Antibody substitutions against a Shewanella PepSY domain

The target is a PepSY domain-containing protein from Shewanella.

Target sequence: MHAGPFAKPERTTQGQEAKLKVRSGDEAARLVKQAYGGKVLRVQSVKVNGNPGYRVKLLQDSGRIVYVSVDARSGRLQAN

Starting Fv, with heavy chain (HC) and light chain (LC) each numbered sequentially: VH: EVQLVESGPSLVKPSQTLSLTCSVTGDSFTDDEWNWIRKFPGNKLEFMGYIFYSGITFYKPSLKSRISITRDTSKNQYFLQLNSVTAEDTATYYCARNYESEDDGIDAIVYWGQGTSVTVSS VL: DIQMTQTTSSLSASLGDGITISCRASQDIDDNLNWYQQKPDGTVKLLIYYASKLLSGVPSRFSGSGSGTDYSLTISNLEQEDIATYFCQQDYQLPFTFGGGTKLEIK

Predicted starting complex, target first:
Amino acid sequence: MHAGPFAKPERTTQGQEAKLKVRSGDEAARLVKQAYGGKVLRVQSVKVNGNPGYRVKLLQDSGRIVYVSVDARSGRLQAN
Amino acid sequence: EVQLVESGPSLVKPSQTLSLTCSVTGDSFTDDEWNWIRKFPGNKLEFMGYIFYSGITFYKPSLKSRISITRDTSKNQYFLQLNSVTAEDTATYYCARNYESEDDGIDAIVYWGQGTSVTVSS
Amino acid sequence: DIQMTQTTSSLSASLGDGITISCRASQDIDDNLNWYQQKPDGTVKLLIYYASKLLSGVPSRFSGSGSGTDYSLTISNLEQEDIATYFCQQDYQLPFTFGGGTKLEIK
């Protein structure tokens, strides 16, 4: 899989490249850290509510391990 | 099938650096935590730390000043360095990998190597 | 750190018996408790995760129970291959910590 730029000219997307508010695991991690604090331990690509998304494992300041789901399409975060 | 094999010296002198390698086969090196755990004489197990595929690490605070965990994703290997060892670091060292499945509700250390015995002695 | 205590360091039982191994956490760990088996040859296996969930492939004679700070592993109908040391481990917070182990011997 190439990690190259997404600057493909004029390629019309259908389906899978629909408008995503969160476009990477790094962006998901930043949003989760901004919302919940703590230290990000792991980010995995997963489906969230049928959409592309991320599951973020977070170490809270208390030492607790919690998981936050990020829906990449909506940008919504949900602690589990 | 996932297999993990520890390798490195079995004897290290006090004050030196212990360096171990974990070689991983049977699966792609993915979004899991790759752990180092040791078992002391007397059967006490100690979690030492892990490295995530992206390079994110966690170290047990009591070891943080002496420990380094790194990886080489192209070779499916990850490494432990433990500096300034003493006889108290004599143990069997295990590499171990998490398995995570949201459907099964699991996120736990499932895959263990056979362990490698390390003695710290002059 | 969360301390995990297994007060029984060894047990002896007969084939076909049932046994229970106890584990206590120094604080509430909200069922974030795993049970591991280490055979005499050194092989380590996860048996139970999240206090009571049986890992696929583990015989149903193994079961886990408990909540809060107090947890138990029960092994029914003991078989020869159950000779091992059993460890509890919390994954509620980092660093992960293990109990001291309970060695099972079968006469």

All structures here are modeled, and every binding effect is a prediction, not a measurement.

1. HC Ile56, in CDR-H2, rests against target Leu41, and HC Asn98, in CDR-H3, grazes target Lys57. Compared with the starting design, our first incumbent, does HC p.Ile56Met/p.Asn98Tyr improve binding? No, predicted binding declines. The design cannot be placed reliably on the target, so its contacts are unknown and neither substitution can be singled out.

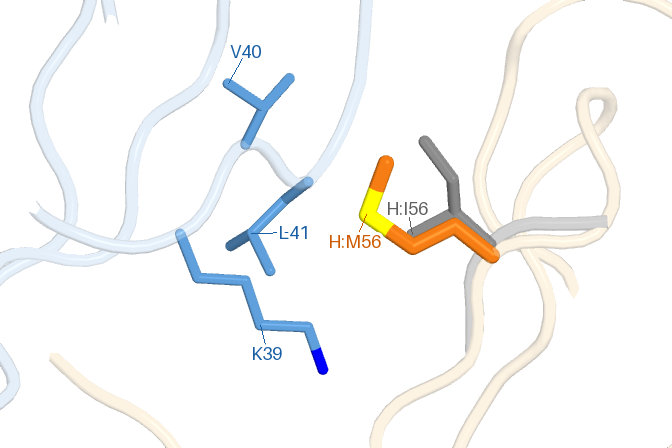
HC p.Ile56Met laid onto the earlier pose near target Lys39, Val40 and Leu41, with the old side chain gray, the new one orange and target residues blue. The close-ups each come from a single predicted structure, whose polar contacts are dashed; only those that persist from model to model count as bonds in the text.

2. HC Phe58, in CDR-H2, lies against target Leu59. What consequence does HC p.Phe58His/p.Asn98Arg have for binding? Predicted binding weakens, and no dependable pose emerges. Histidine is a more polar partner for leucine, and arginine would bring positive charge near target Lys57; either could be responsible.

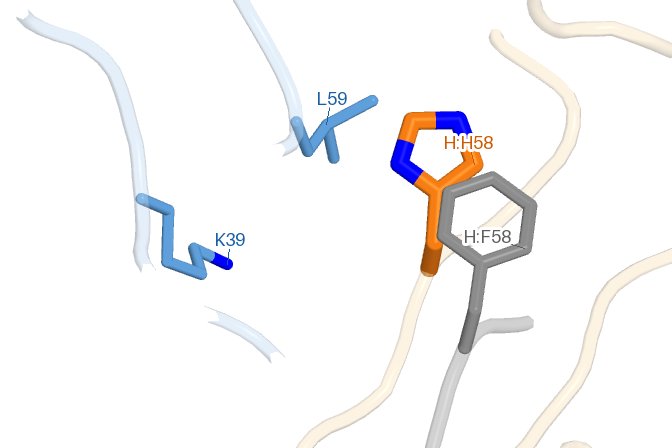
HC p.Phe58His with target Lys39 and Leu59.

3. The ring of HC Phe52, in CDR-H2, leans on target Arg42. Is HC p.Phe52Arg likely to gain or lose affinity? It is predicted to lose affinity. Its placement is uncertain, but trading an aromatic ring for a positive charge beside another arginine is a plausible cause.

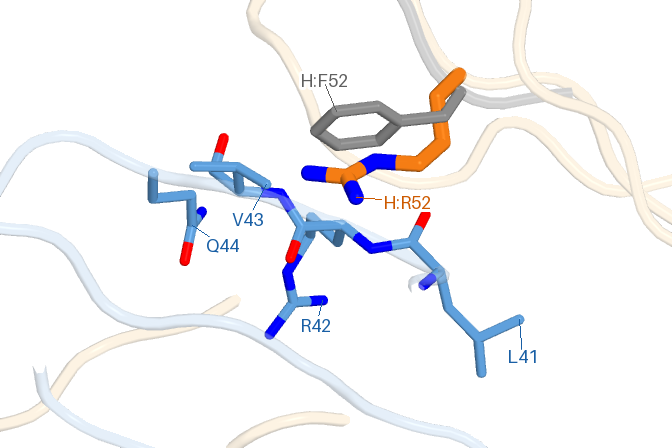
HC p.Phe52Arg laid onto the earlier pose near target Leu41, Arg42, Val43 and Gln44.

4. In CDR-L3, LC Tyr92 lies along target Arg64, hydrogen-bonds to it and pairs backbones with target Ile65, which LC Phe96 also touches. LC p.Tyr92Gln/p.Phe96Met: keep or toss? Toss; predicted binding worsens. The model finds no trustworthy arrangement. Losing two rings may leave this patch poorly covered, though their separate contributions are unknown.

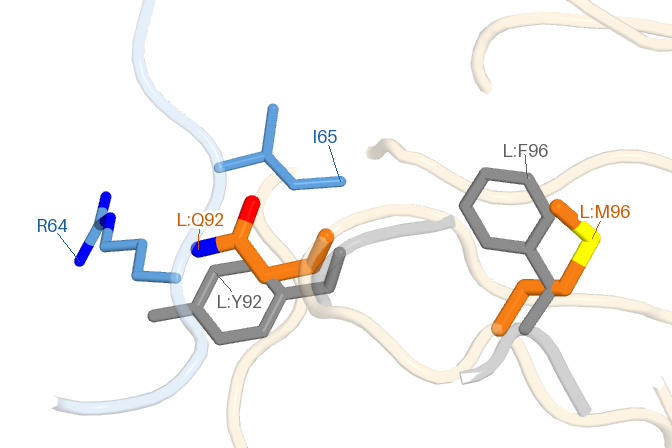
LC p.Tyr92Gln/p.Phe96Met with target Arg64 and Ile65.

5. HC Tyr50, in CDR-H2, only brushes target Leu41. Does HC p.Tyr50Leu impair binding? No, it improves predicted binding, and this design becomes the incumbent. Leucine makes no lasting target contact, and the pose shifts. The smaller side chain may let the antibody settle differently, but direct contacts do not explain the gain.

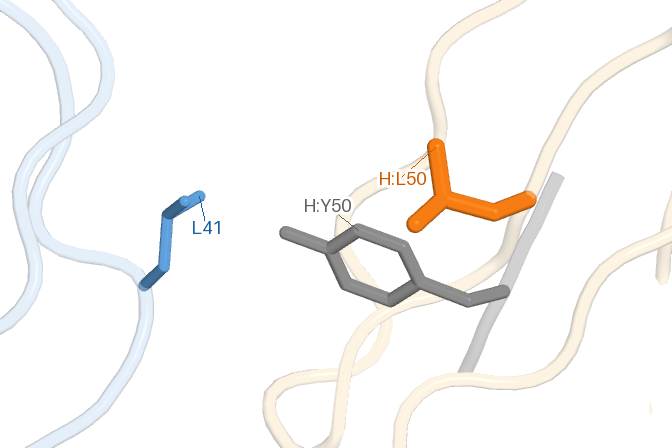
HC p.Tyr50Leu with target Leu41.

6. HC Phe29, in CDR-H1, has no regular target contact. HC Glu100, in CDR-H3, touches target Arg42, hydrogen-bonds to Gln44 and forms a salt bridge with Arg55. Does HC p.Phe29Ser/p.Glu100Asp bind better than the incumbent? Yes, predicted binding improves, and both substitutions carry forward. Ser29 stays off the target, while Asp100 bridges both arginines and retains the Gln44 bond. In a shifted pose, HC Glu33 and Phe52 gain contact with target Arg42, and HC Phe58 with target Leu59. These additions may help, but the credit cannot be divided between the substitutions.

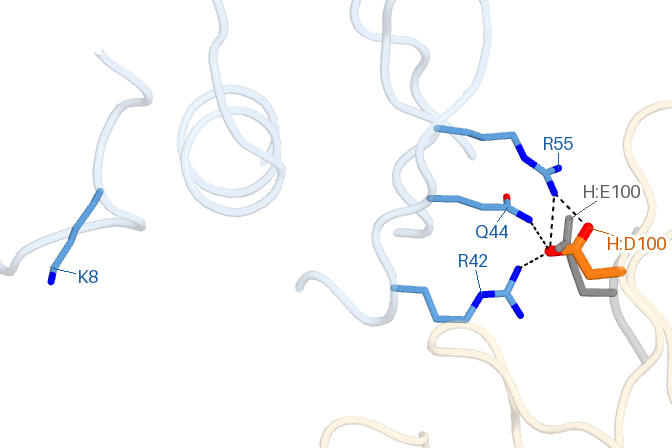
HC p.Glu100Asp with target Lys8, Arg42, Gln44 and Arg55.

7. HC Glu102, in CDR-H3, sits against target Val46. What does HC p.Glu102Ile do to binding? Very little; predicted binding is about the same, and the incumbent stays. Isoleucine touches target Gln44 as well as Val46, but the pose moves and contacts with target Arg42 and Lys39 are lost elsewhere. Gains and losses may cancel.

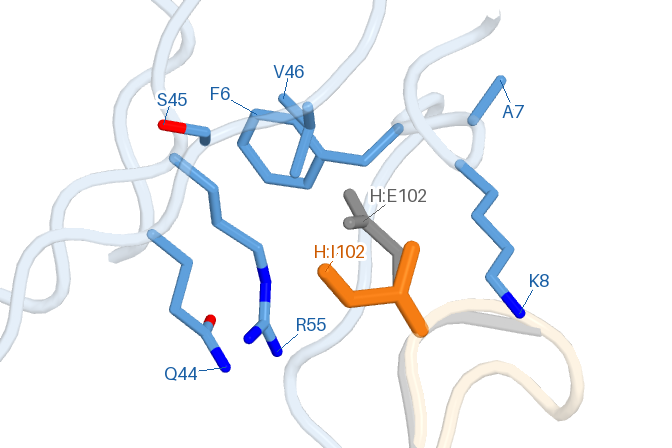
HC p.Glu102Ile, with the old binder laid onto the new pose, near target Gln44, Val46 and Arg55.

8. HC Asp31, in CDR-H1, hydrogen-bonds to target Gln44 and makes a backbone hydrogen bond with Arg42; LC Asp91, in CDR-L3, skims target Ile65. Should HC p.Asp31Leu/LC p.Asp91Leu gain or lose affinity? It is predicted to lose affinity. Leu31 keeps the backbone bond and rests on Arg42 but gives up the Gln44 bond, while Leu91 makes no consistent contact. The pose shifts, and HC Phe52 and Phe58 lose contacts. Removing two acids facing a basic target may hurt, though neither is tested alone.

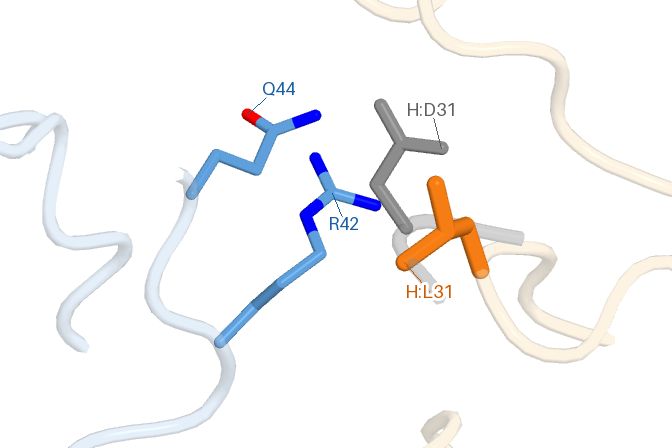
HC p.Asp31Leu with target Arg42 and Gln44.

9. HC Asn98 now lightly touches target Arg42. HC p.Asn98Glu: keep or toss? Toss; predicted binding worsens. Glutamate gains a salt bridge with target Lys57, yet HC Glu33 and Phe52 lose close contact with target Arg42, and HC Phe58 with target Leu59. The longer side chain may disturb its neighbors more than the charge pair repays.

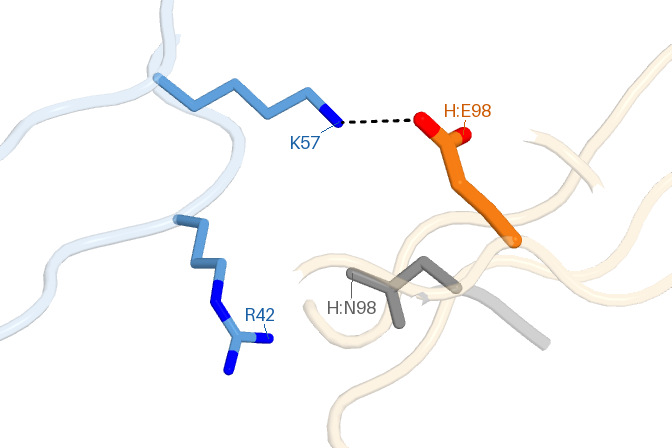
HC p.Asn98Glu with target Arg42 and Lys57.

10. HC Phe52 lies against target Leu41 and Arg42. Is binding impaired by HC p.Phe52Tyr? No, predicted binding improves, giving a new incumbent. Tyrosine keeps both contacts and adds a hydrogen bond to target Lys57. HC Thr57 gains a backbone hydrogen bond with target Lys39, although HC Asp31 and Glu33 lose bonds to target Arg42. The likely benefit is a hydroxyl added without sacrificing the ring.

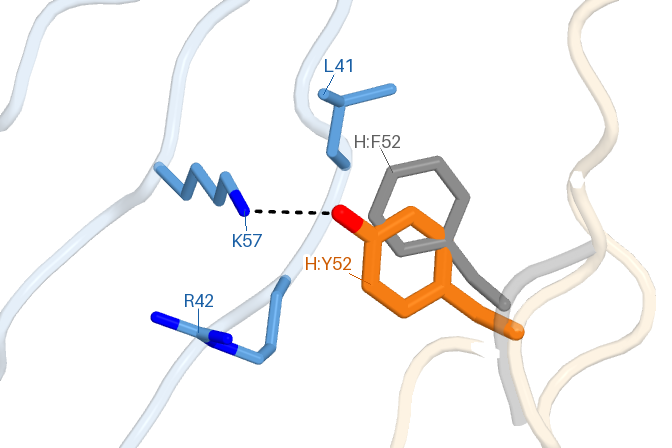
HC p.Phe52Tyr with target Leu41, Arg42 and Lys57.

11. HC Ile56 still rests on target Leu41. Does HC p.Ile56Val improve on the incumbent? No, predicted binding is on a par, so isoleucine stays. Valine holds the Leu41 contact and also meets target Phe6. A compact, branched hydrophobic side chain appears sufficient.

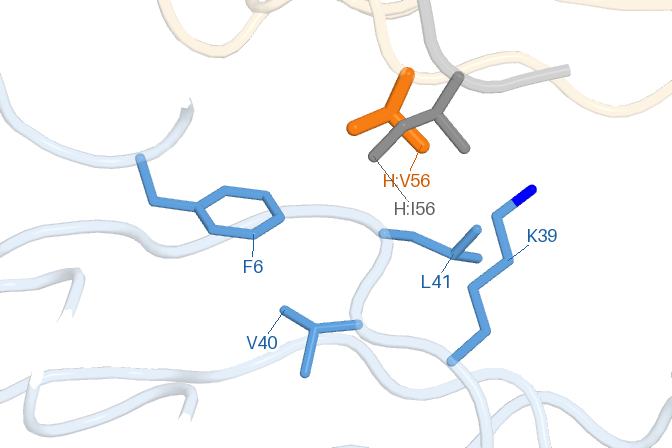
HC p.Ile56Val with target Phe6, Lys39, Val40 and Leu41.

12. HC Asn98 remains at the fringe of target Arg42. How does HC p.Asn98Gln affect binding? Predicted binding becomes much weaker. Glutamine merely grazes target Lys57, HC Tyr52 loses its hydrogen bond to that lysine, and contacts around target Gln44 rearrange. Every replacement tried here is larger than asparagine, suggesting limited room.

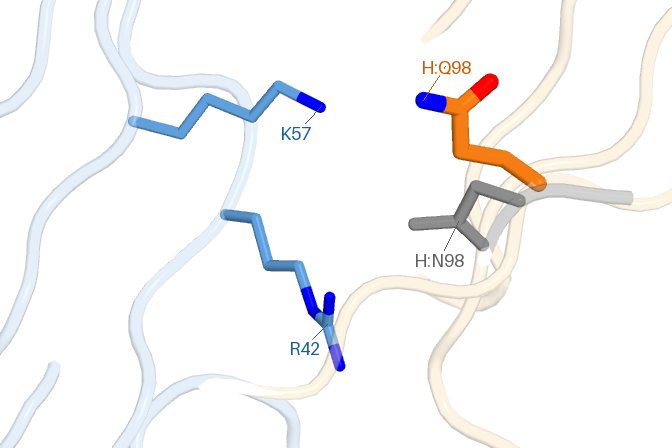
HC p.Asn98Gln with target Arg42 and Lys57.

13. LC Tyr92 retains its contacts with target Arg64 and Ile65. Is LC p.Tyr92Trp likely to gain or lose affinity? Probably neither; predicted affinity holds, and tyrosine stays. Tryptophan loses the Arg64 hydrogen bond but still covers that residue and pairs backbones with Ile65, while LC Gln93 gains contact with Arg64. An aromatic face may matter more here than the hydroxyl.

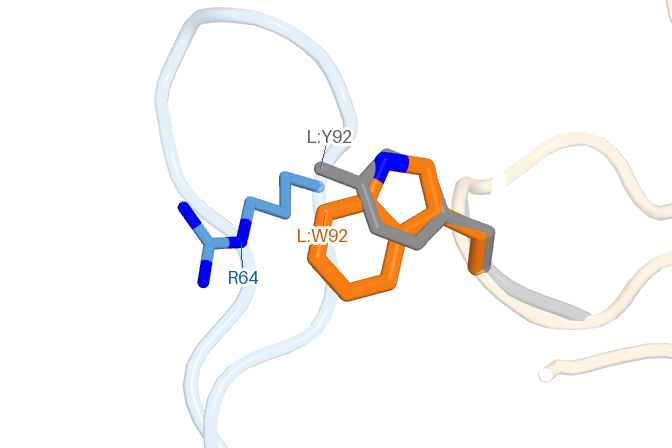
LC p.Tyr92Trp with target Arg64.

14. HC Asp107, in CDR-H3, forms salt bridges with target Arg42 and Lys57, and both touches and hydrogen-bonds to target Tyr67. HC p.Asp107Ile: keep or toss? Toss; predicted binding is far worse. Isoleucine lies against target Arg55 and Tyr67 but makes none of those polar bonds. HC Glu33 regains a salt bridge with Arg42, apparently too little to replace an acid serving three partners.

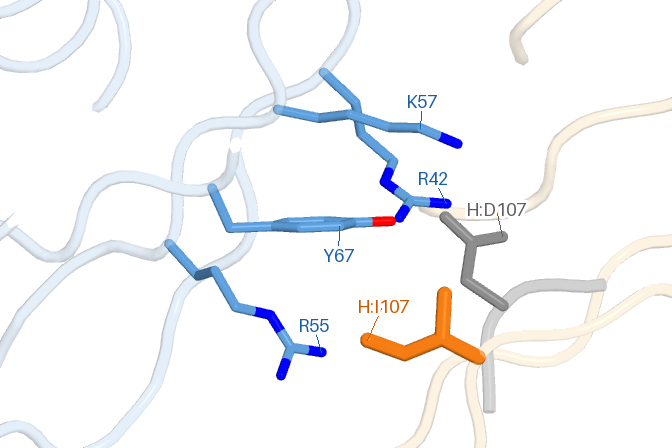
HC p.Asp107Ile with target Arg42, Arg55, Lys57 and Tyr67.

15. HC Asp100 bridges target Arg42 and Arg55 and hydrogen-bonds to Gln44. Does the reversion HC p.Asp100Glu impair binding? No, predicted binding is essentially intact, and aspartate stays. Glutamate drops the Arg42 bridge but keeps the other two bonds, and HC Asp31 gains a hydrogen bond to target Gln44. Either acid seems to serve, which cautions against crediting aspartate alone for design 6.

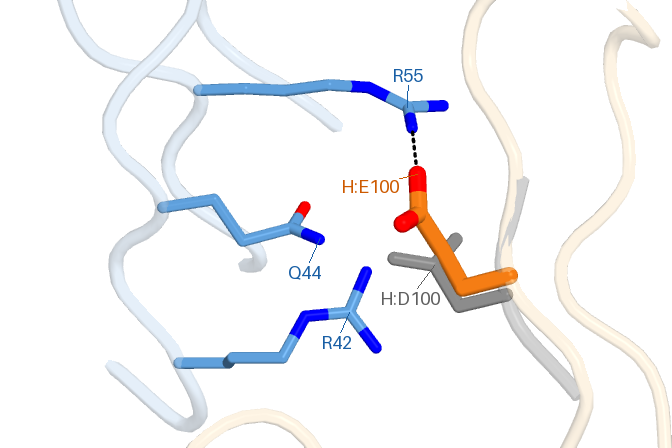
HC p.Asp100Glu with target Arg42, Gln44 and Arg55.

16. HC Tyr52 covers target Leu41 and Arg42 and hydrogen-bonds to Lys57. Does HC p.Tyr52Asp bind better than the incumbent? No, predicted binding declines sharply. Aspartate makes only glancing contact with target Val40 and Leu41. The pose shifts, and HC Ile56 and Phe58 lose their leucine partners. Since arginine also fares poorly here, the position seems to need a ring more than a charge of either sign.

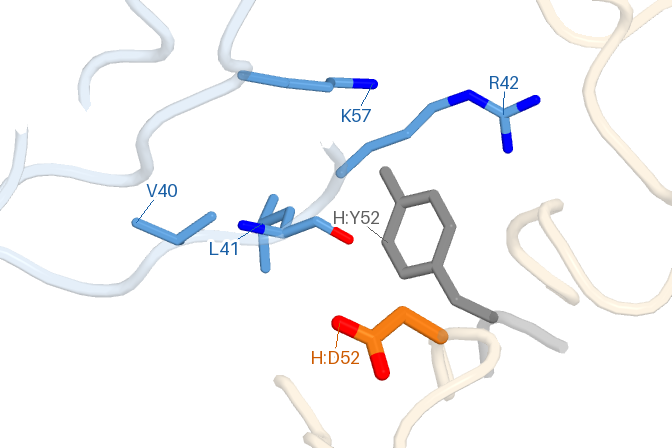
HC p.Tyr52Asp with target Val40, Leu41, Arg42 and Lys57.

17. HC Ile56 sits against target Leu41. What consequence does HC p.Ile56Met have on its own? Predicted binding becomes weaker. Methionine leaves Leu41 and rests on target Lys39. Its flexible, unbranched chain probably fits this spot less well than isoleucine or valine, and may have contributed to the loss in design 1.

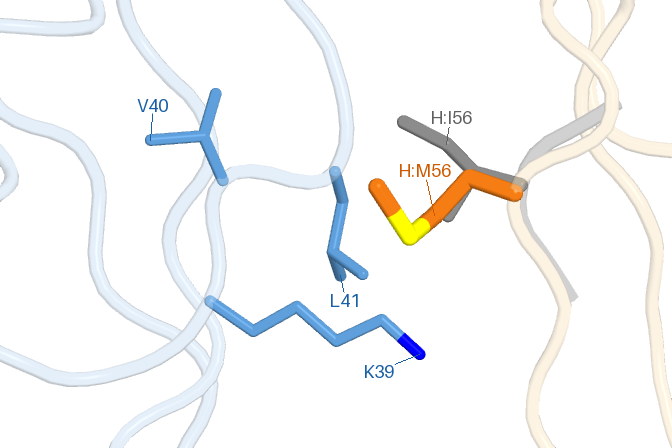
HC p.Ile56Met with target Lys39, Val40 and Leu41.

The best overall is design 10, carrying HC p.Phe29Ser/p.Tyr50Leu/p.Phe52Tyr/p.Glu100Asp. It has a confidently modeled interface and is predicted to bind far better than the starting design.

Final sequence: VH: EVQLVESGPSLVKPSQTLSLTCSVTGDSSTDDEWNWIRKFPGNKLEFMGLIYYSGITFYKPSLKSRISITRDTSKNQYFLQLNSVTAEDTATYYCARNYDSEDDGIDAIVYWGQGTSVTVSS VL: DIQMTQTTSSLSASLGDGITISCRASQDIDDNLNWYQQKPDGTVKLLIYYASKLLSGVPSRFSGSGSGTDYSLTISNLEQEDIATYFCQQDYQLPFTFGGGTKLEIK

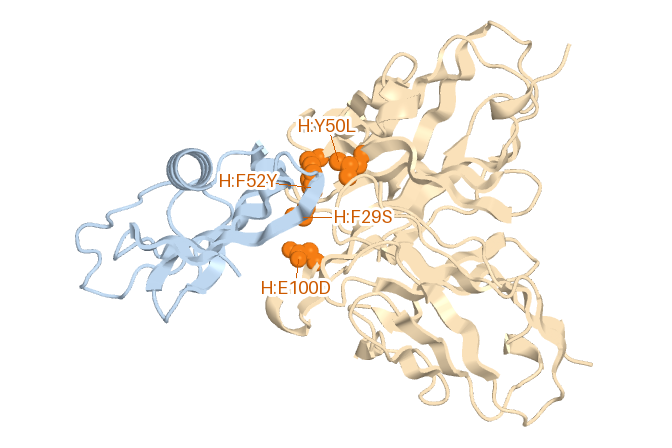
The whole final complex, with the target pale blue, the binder pale orange and side chains that differ from the start as orange spheres.

On this target's strand surface, the predictions favor acids facing the basic cluster of Arg42, Arg55 and Lys57: aspartate above all at HC 107, and either acid at HC 100. HC Glu33 adds a further salt bridge. At HC 52 they favor a ring over target Leu41 and Arg42, preferably tyrosine, which also bonds to Lys57.

Around these charges, the modeled interface uses hydrophobic contacts: isoleucine or valine at HC 56 against target Leu41, HC Phe58 and LC Leu94 against target Leu59, and LC Leu94 and Phe96 against target Ile65. Tyrosine or tryptophan at LC 92 covers target Arg64 while pairing backbones with Ile65. Of these positions, only HC 56 and LC 92 are tested singly. Leucine is preferred to tyrosine at HC 50, despite making no steady contact.

The predictions argue against charge at HC 52, methionine at HC 56, a hydrophobic replacement for HC Asp107, and enlarging HC Asn98, even when that adds a salt bridge.